Designing a minibinder against a soluble P-type ATPase from Legionella

Target sequence, possibly a single domain of the ATPase: MGHSMIKVNIPGFTDLTIHDVILDYNGTLAVDGLLITGVASELIELSKKVTIHVVTGDSLGTAKSELQGIPCNVLIVPPMEQGLAKQNYLQKLNAKETVSIGNGRNDQQVMKDSAVGILILGKEGTAVEALNAADIVVSNIFDAINLLQHPNRLLSTLRS

Starting minibinder, 63 residues: SAVIVELRGRYVYFPPDFEELGALLILKLSPERYAELEPELRERLPVYRVGENIFLLIPRDAS

Predicted starting complex, target first:
């Protein structure tokens, strides 16, 4: 049996079935090139339900070593072409069943084109274009992953 | 306190601090999708408008 799907109900959206997640590396999964503590275990658990894709301009190869042991596809792209690379990668997937997660620096178009774009808003800021491209804004990567892992929590919060 | 978002000299004033309000996330909706929400929900949840978009603040579960 391959990966299962995640079913997500977001207020104001049609019910969604998610097969794929596209993630940035630096500023999303990592600080200073190192995975944020606790992210590895969350990605391993998420990978049991969806296919994870990390698309990044980490030309030094640090992302591959840090992500070793985590079931995910890693694509290293030229740093100057990250936005286009993510957009092209999404076109090889079913965009209507893909969630994109990033900090908005190279993610505006992929967030617009994905079924759901999740922006991680840090204190360092983001472009207004990223904010307008995203569907959901969270303050950290764990809240983004937990939304996908526990999709009914959003509905429970809204109904209480 | 407002979250100030800055990139390349542009300032975006964002809804109150996630931690201070116990917010889980902010949901961006079109006006049409916002109007489809139950009236009680629209009355209960804070909204912030930026251009045509409505940003709905979703609190963390009370449990």
């Amino acid at each position: 049996m391959g990966h299962s799907m995640i079913k997500v109900n977001i207020p104001g959206f049609t019910d969604l079935t998610i097969h794929d997640v596209i993630l940035d590396y630096n500023g999303t999964l990592a600080v200073d090139g190192l995975l944020i503590t606790g992210v590895a275990s969350e990605l391993i658990e998420l990978s049991k339900k969806v296919t994870i894709h990390v698309v990044t301009g980490d030309s030094l190869g640090t992302a591959k070593s840090e992500l070793q042991g985590i079931p995910c596809n890693v694509l290293i792209v030229p740093p100057m072409e990250q936005g286009l690379a993510k957009q092209n990668y999404l076109q090889k997937l079913n965009a209507k069943e893909t969630v994109s997660i990033g900090n908005g620096r190279n993610d505006q178009q992929v967030m617009k084109d994905s079924a759901v774009g999740i922006l991680i808003l840090g204190k360092e800021g983001t472009a207004v274009e990223a904010l307008n491209a995203a569907d959901i804004v969270v303050s950290n990567i764990f809240d983004a992953i937990n939304l996908l892992q526990h999709p009914n929590r959003l509905l429970s919060t809204l109904r209480s | 306190s407002a979250v100030i978002v800055e990139l390349r000299g542009r300032y975006v004033y964002f809804p109150p601090d996630f931690e201070e309000l116990g917010a889980l996330l902010i949901l961006k909706l079109s006006p049409e999708r916002y109007a489809e929400l139950e009236p009680e929900l629209r009355e209960r949840l804070p909204v912030y408008r930026v251009g045509e978009n409505i940003f709905l603040l979703i609190p963390r579960d009370a449990s």

The site centres on a target strand that pairs with binder strand 3 through backbone hydrogen bonds at target Asp135 and Val137. Around it lie the target's nonpolar Leu131, Ile136, Leu147, Leu154 and Leu158, its acidic Asp143, and its loop from Ile10 to Phe13. All structures and binding changes described here are computational predictions, not experimental observations. Each variant is made from, and compared with, the current lead, initially the starting design.

1. What does Y48F, in binder strand 4, do? Result: It is predicted to improve binding and becomes the current lead. Tyr48 has no steady target contact, while Phe48 just grazes target Leu131. Dropping the hydroxyl may suit this nonpolar neighbour, though so light a contact explains little.

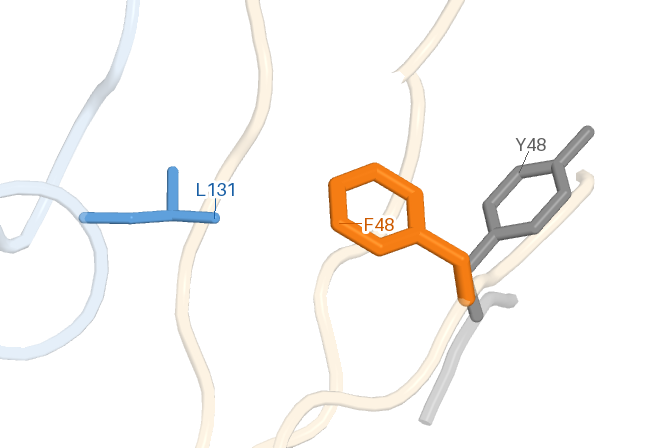
Y48F beside target Leu131, with the old side chain gray, the new one orange and the target blue. These views use one predicted model apiece and draw its polar contacts as dashes; the text follows the consensus of the predictions, so the two can differ.

2. How does I26S, in strand 3, fare? Result: Computed binding goes down sharply. Ile26 rests against target Val137 and pairs with its backbone, whereas the variant cannot be placed reliably on the target. Small, polar serine probably gives up both packing and support for the strand.

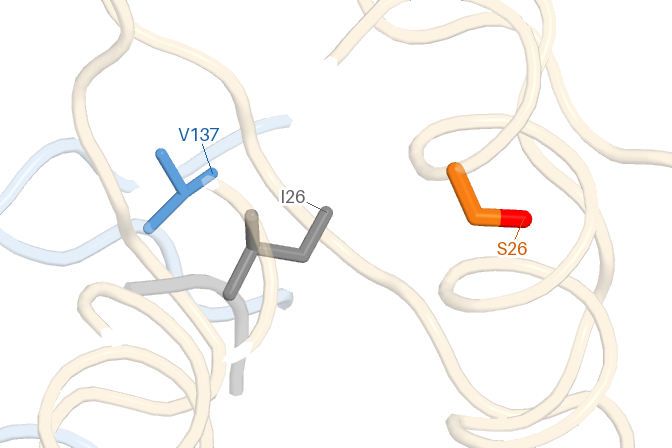
I26S near target Val137, with the variant laid onto the earlier design's pose.

3. What follows from L25N/R44S/A62Y? Result: The predicted effect is strongly negative, and no dependable complex emerges. In the lead, Leu25 sits among target Ile136, Leu147 and Leu154, Arg44 hydrogen-bonds to the target Ser160 backbone, and Ala62 touches target Thr157. Polar asparagine may suit the greasy patch poorly, but its share is not isolated.

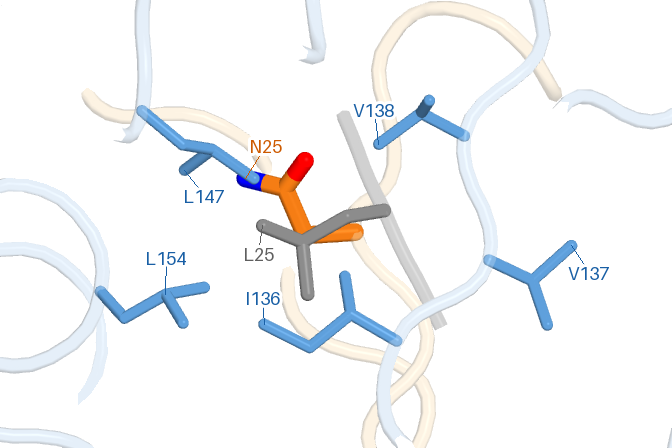
L25N among target Ile136, Val137, Val138, Leu147 and Leu154.

4. What about F55S/P59N/R60H, in and just after strand 5? Result: The set is expected to hurt greatly, leaving the binder's placement uncertain. It replaces the residues that contact target Leu131 and Thr157 and form a salt bridge with target Asp143. Any of these changes could be responsible.

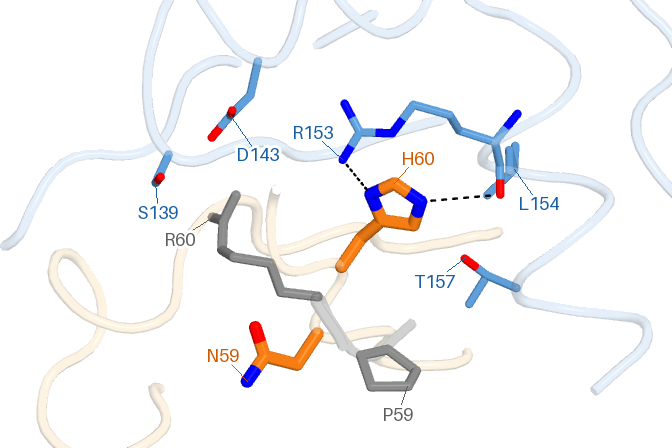
R60H and P59N near target Asp143, Leu154 and Thr157.

5. How does A23I/L25M/K28N compare? Result: It is predicted to boost binding, and all three mutations are carried forward. Binder residue 23 has no lasting target contact either way, and Met25 keeps leucine's nonpolar partners. Asn28, like lysine, hydrogen-bonds to the backbone of target Asn132 and Ala134, though packing against Asn132 is lost. No single mutation can take the credit.

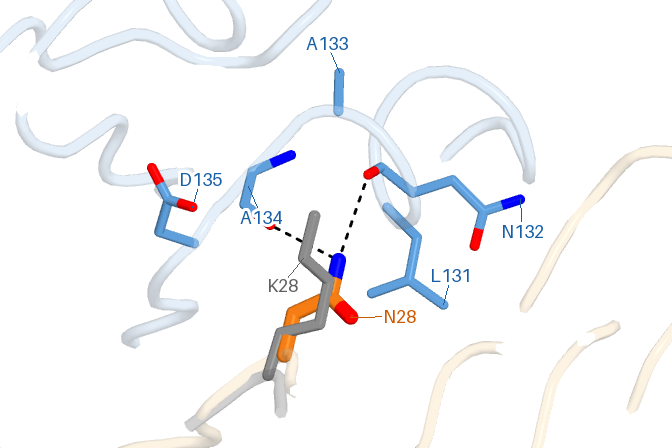
K28N beside the target stretch from Leu131 to Asp135.

6. What does F18Y/E19K/F55K do? Result: It is predicted to impair binding severely, with no trustworthy bound arrangement. In the lead, Phe18 lies against target Val138 and Ser139, Glu19 hydrogen-bonds to target Asn140, and Phe55 covers target Leu131. A charge beside that leucine is plausibly costly, but the mutations cannot be separated.

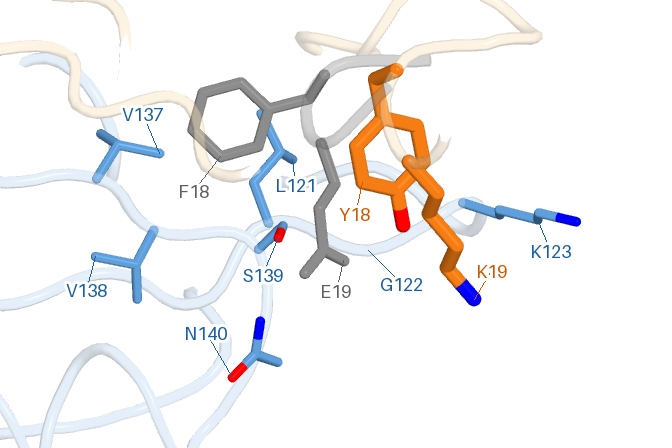
F18Y and E19K near target Val138, Ser139 and Asn140.

7. How does the loop mutation F18W fare? Result: Predicted binding is about unchanged, so Phe18 stays. Tryptophan keeps the contacts with target Val138 and Ser139 and also reaches Val137. The surface seems to accept a larger aromatic ring without rewarding it.

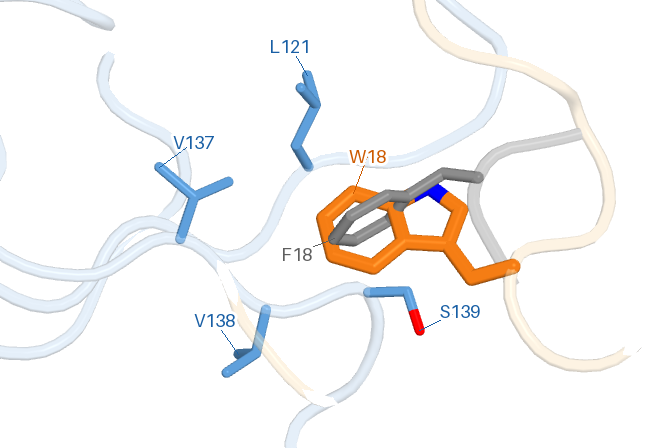
F18W beside target Leu121, Val137, Val138 and Ser139.

8. What is the effect of R10K, in strand 2? Result: The predicted effect is neutral, and the lead stands. Lysine keeps the backbone hydrogen bond with target Val128 but loses arginine's salt bridge to target Glu129, suggesting that this bridge adds little.

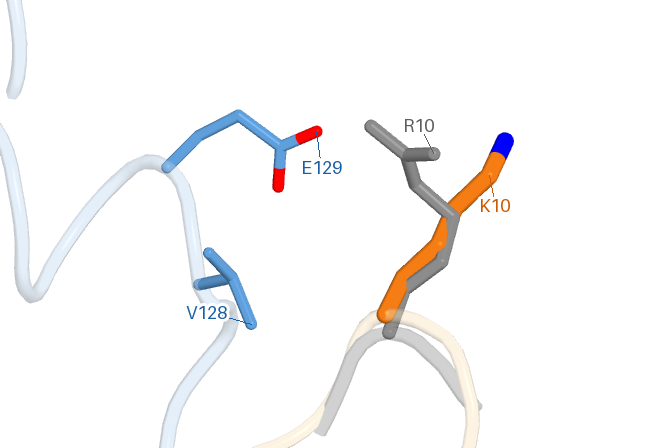
R10K beside target Val128 and Glu129.

9. What happens with L27I, in strand 3? Result: Computed binding goes up, making this the current lead. Leu27 touches target Ile10 and Ile136, whereas Ile27 touches Ile10 and Pro11. Binder Ile4 and Tyr11 now meet target Val128, with Tyr11 taking over the backbone bond from binder Arg10. Isoleucine's branching near the backbone may favor the strand and fit the target loop better.

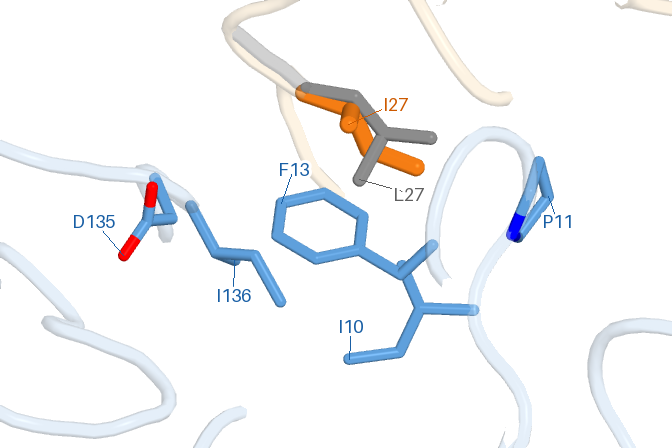
L27I near target Ile10, Pro11, Phe13 and Ile136.

10. How does M25Y, in the same strand, compare? Result: It is predicted to diminish binding greatly. Tyrosine retains methionine's contacts with target Ile136, Leu147 and Leu154, and adds Val138 and Asp143. Despite touching more of the target, the rigid ring and its hydroxyl probably crowd this largely nonpolar pocket.

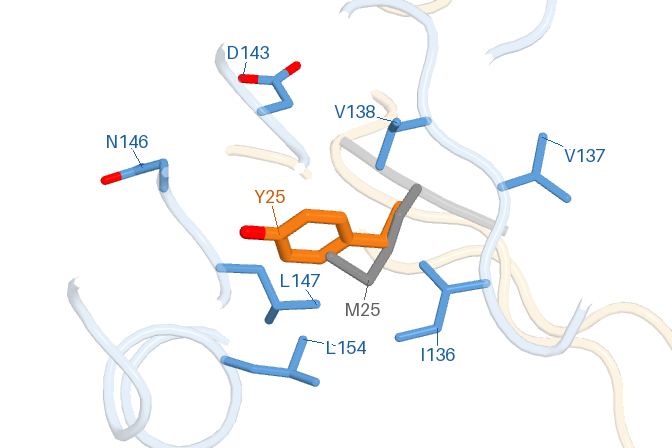
M25Y among target Ile136, Val138, Asp143, Leu147 and Leu154.

11. What does R10G do? Result: It is expected to hurt binding. Arg10 now only brushes target Ala127 and Glu129. With glycine, the backbone bond to target Val128 moves from binder Tyr11 back to position 10. Since lysine is tolerated here, glycine's flexibility may be loosening strand 2.

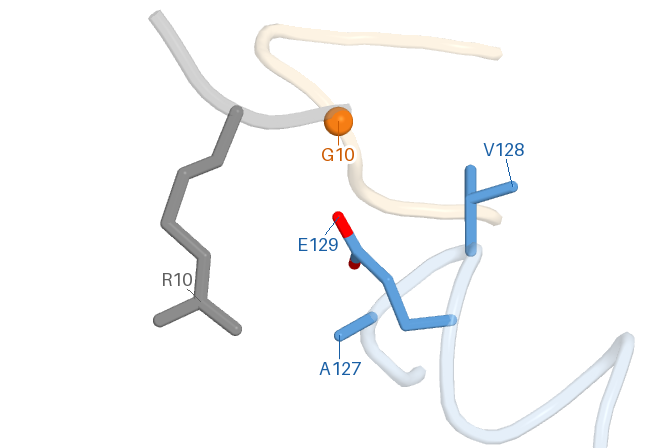
R10G beside target Ala127, Val128 and Glu129.

12. What about A62S, near the binder's C-terminus? Result: Computed binding stays about level, and Ala62 is kept. Neither residue holds a steady contact with the target, which probably explains why the added hydroxyl matters little.

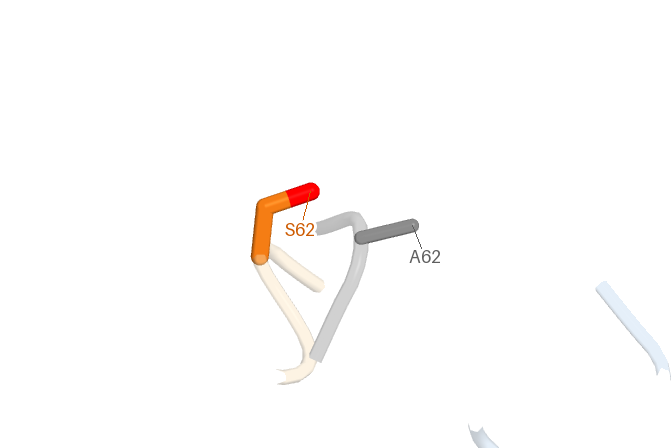
A62S, with no target residue close enough to be drawn.

13. How does N28S, in strand 3, fare? Result: The predicted effect is strongly negative. Serine preserves the backbone pairing with target Asp135 but loses the hydrogen bonds to the backbone of target Asn132 and Ala134. It is probably too short to reach them.

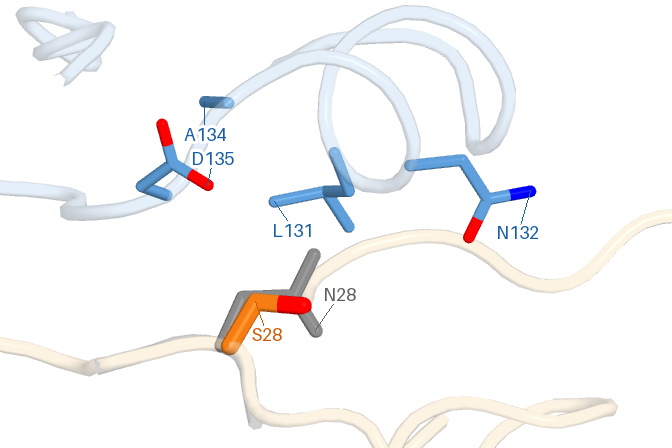
N28S near target Leu131, Asn132, Ala134 and Asp135.

14. What follows from L29R, one residue along? Result: Computed binding goes down steeply. Both side chains lie against target Gly12 and Phe13, and arginine adds a hydrogen bond to the target Pro11 backbone. The cost of holding a charge against this nonpolar loop may outweigh that bond.

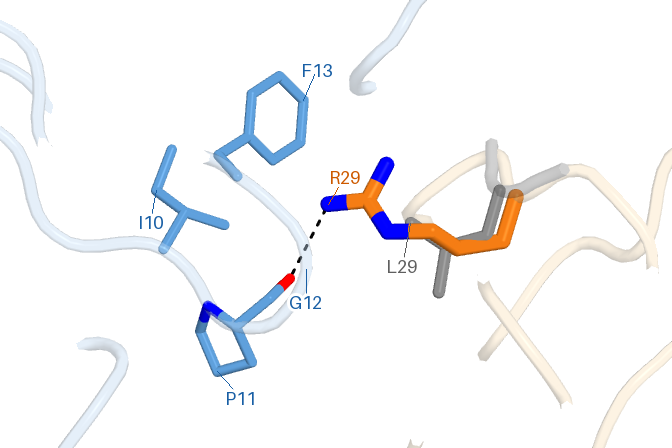
L29R beside target Ile10, Pro11, Gly12 and Phe13.

15. What does the loop mutation L45F do? Result: It is predicted to impair binding. Leucine and phenylalanine both contact target Leu158, so the local contacts offer no clear explanation. The bulkier ring may simply fit less well.

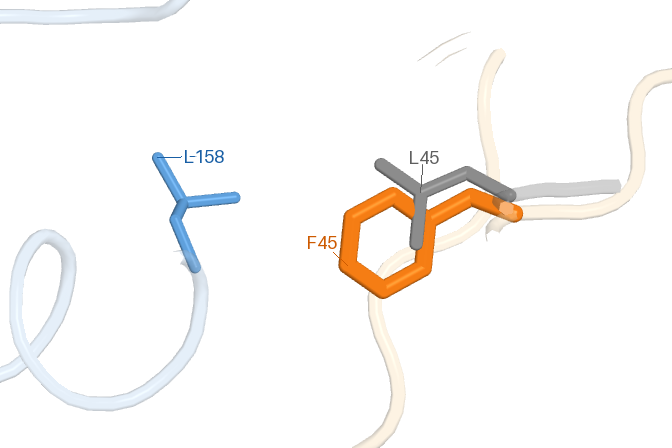
L45F beside target Leu158.

16. How does I4L/I27V/N28H compare? Result: It is expected to hurt binding badly. Leu4 loses contact with target Val128, and the shorter Val27 keeps target Ile10 but not Pro11. His28 retains asparagine's hydrogen bonds and adds one to the target Leu131 backbone. Lost packing or histidine's bulk could be responsible, and those bonds alone appear insufficient.

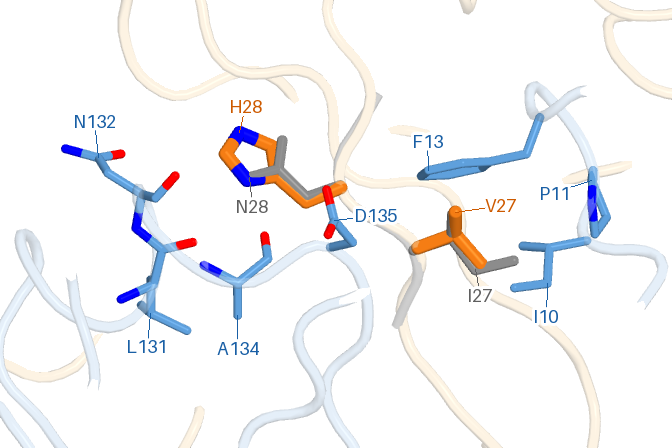
N28H and I27V near target Ile10, Pro11, Leu131, Asn132 and Asp135.

17. What happens with I4P/M25A/N28K? Result: Predicted binding is essentially the same, and the lead is retained. Pro4 leaves target Val128, Ala25 only skims the pocket that methionine fills, and Lys28 maintains the bonds to target Asn132 and Ala134 while packing against both. Either the lost contacts are dispensable or the mutations offset one another.

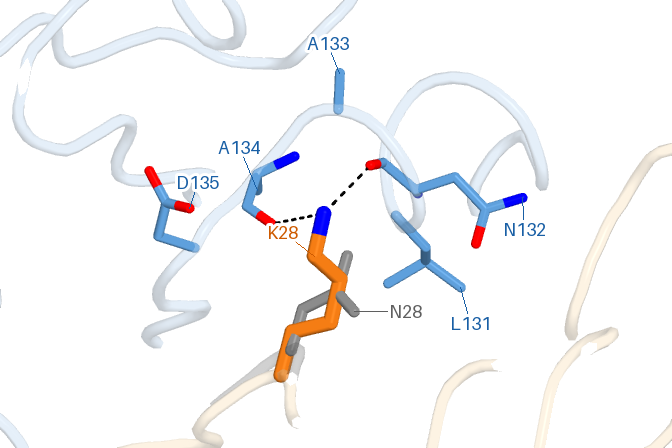
N28K beside the target stretch from Leu131 to Asp135.

18. What is the effect of E38D, in a binder loop? Result: It is predicted to diminish binding. Glu38 forms a salt bridge with target Arg159, while Asp38 has no stable partner on the target. The charge is the same, so the shorter reach is the likely cause.

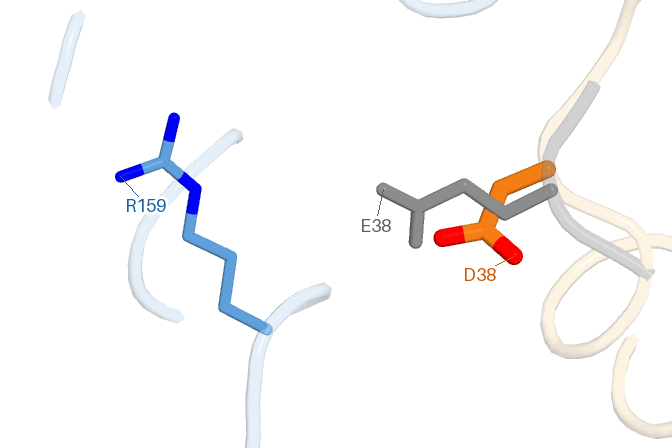
E38D near target Arg159.

The best design overall is variant 9, which carries A23I/L25M/L27I/K28N/Y48F and is predicted to bind far better than the start, with a confidently modelled interface.

Final sequence: SAVIVELRGRYVYFPPDFEELGILMIINLSPERYAELEPELRERLPVFRVGENIFLLIPRDAS

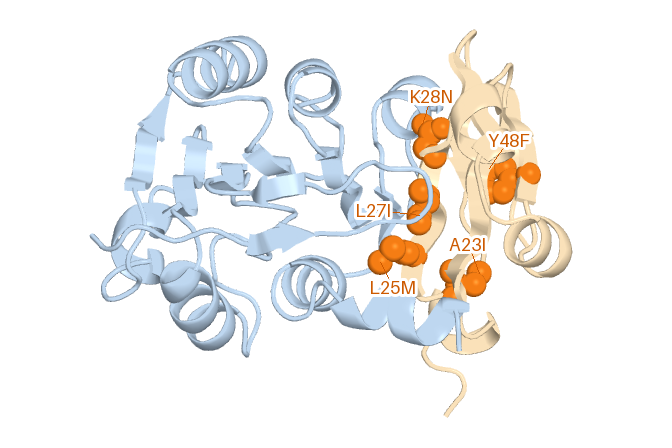
The final complex, with the target pale blue, the binder pale orange and the side chains that differ from the start as orange spheres.

The predictions favor a binder whose strand 3 pairs with the target backbone at Asp135 and Val137. Along that strand they favor isoleucine at binder positions 26 and 27, leucine at 29, and asparagine or lysine at 28 to reach the backbone of target Asn132 and Ala134. Binder position 25 suits a nonpolar, nonaromatic side chain such as methionine or leucine, with alanine tolerated in one combination.

Around this core, the predictions favor binder Glu38 for reaching target Arg159, Leu45 against target Leu158, Phe48 near target Leu131, and either phenylalanine or tryptophan at 18. Binder Phe55 and Arg60 also seem worth keeping, though they are changed only in combinations. In the binder, the predictions argue against serine at 26 or 28, tyrosine at 25, arginine at 29, glycine at 10, phenylalanine at 45 and a shorter acid at 38.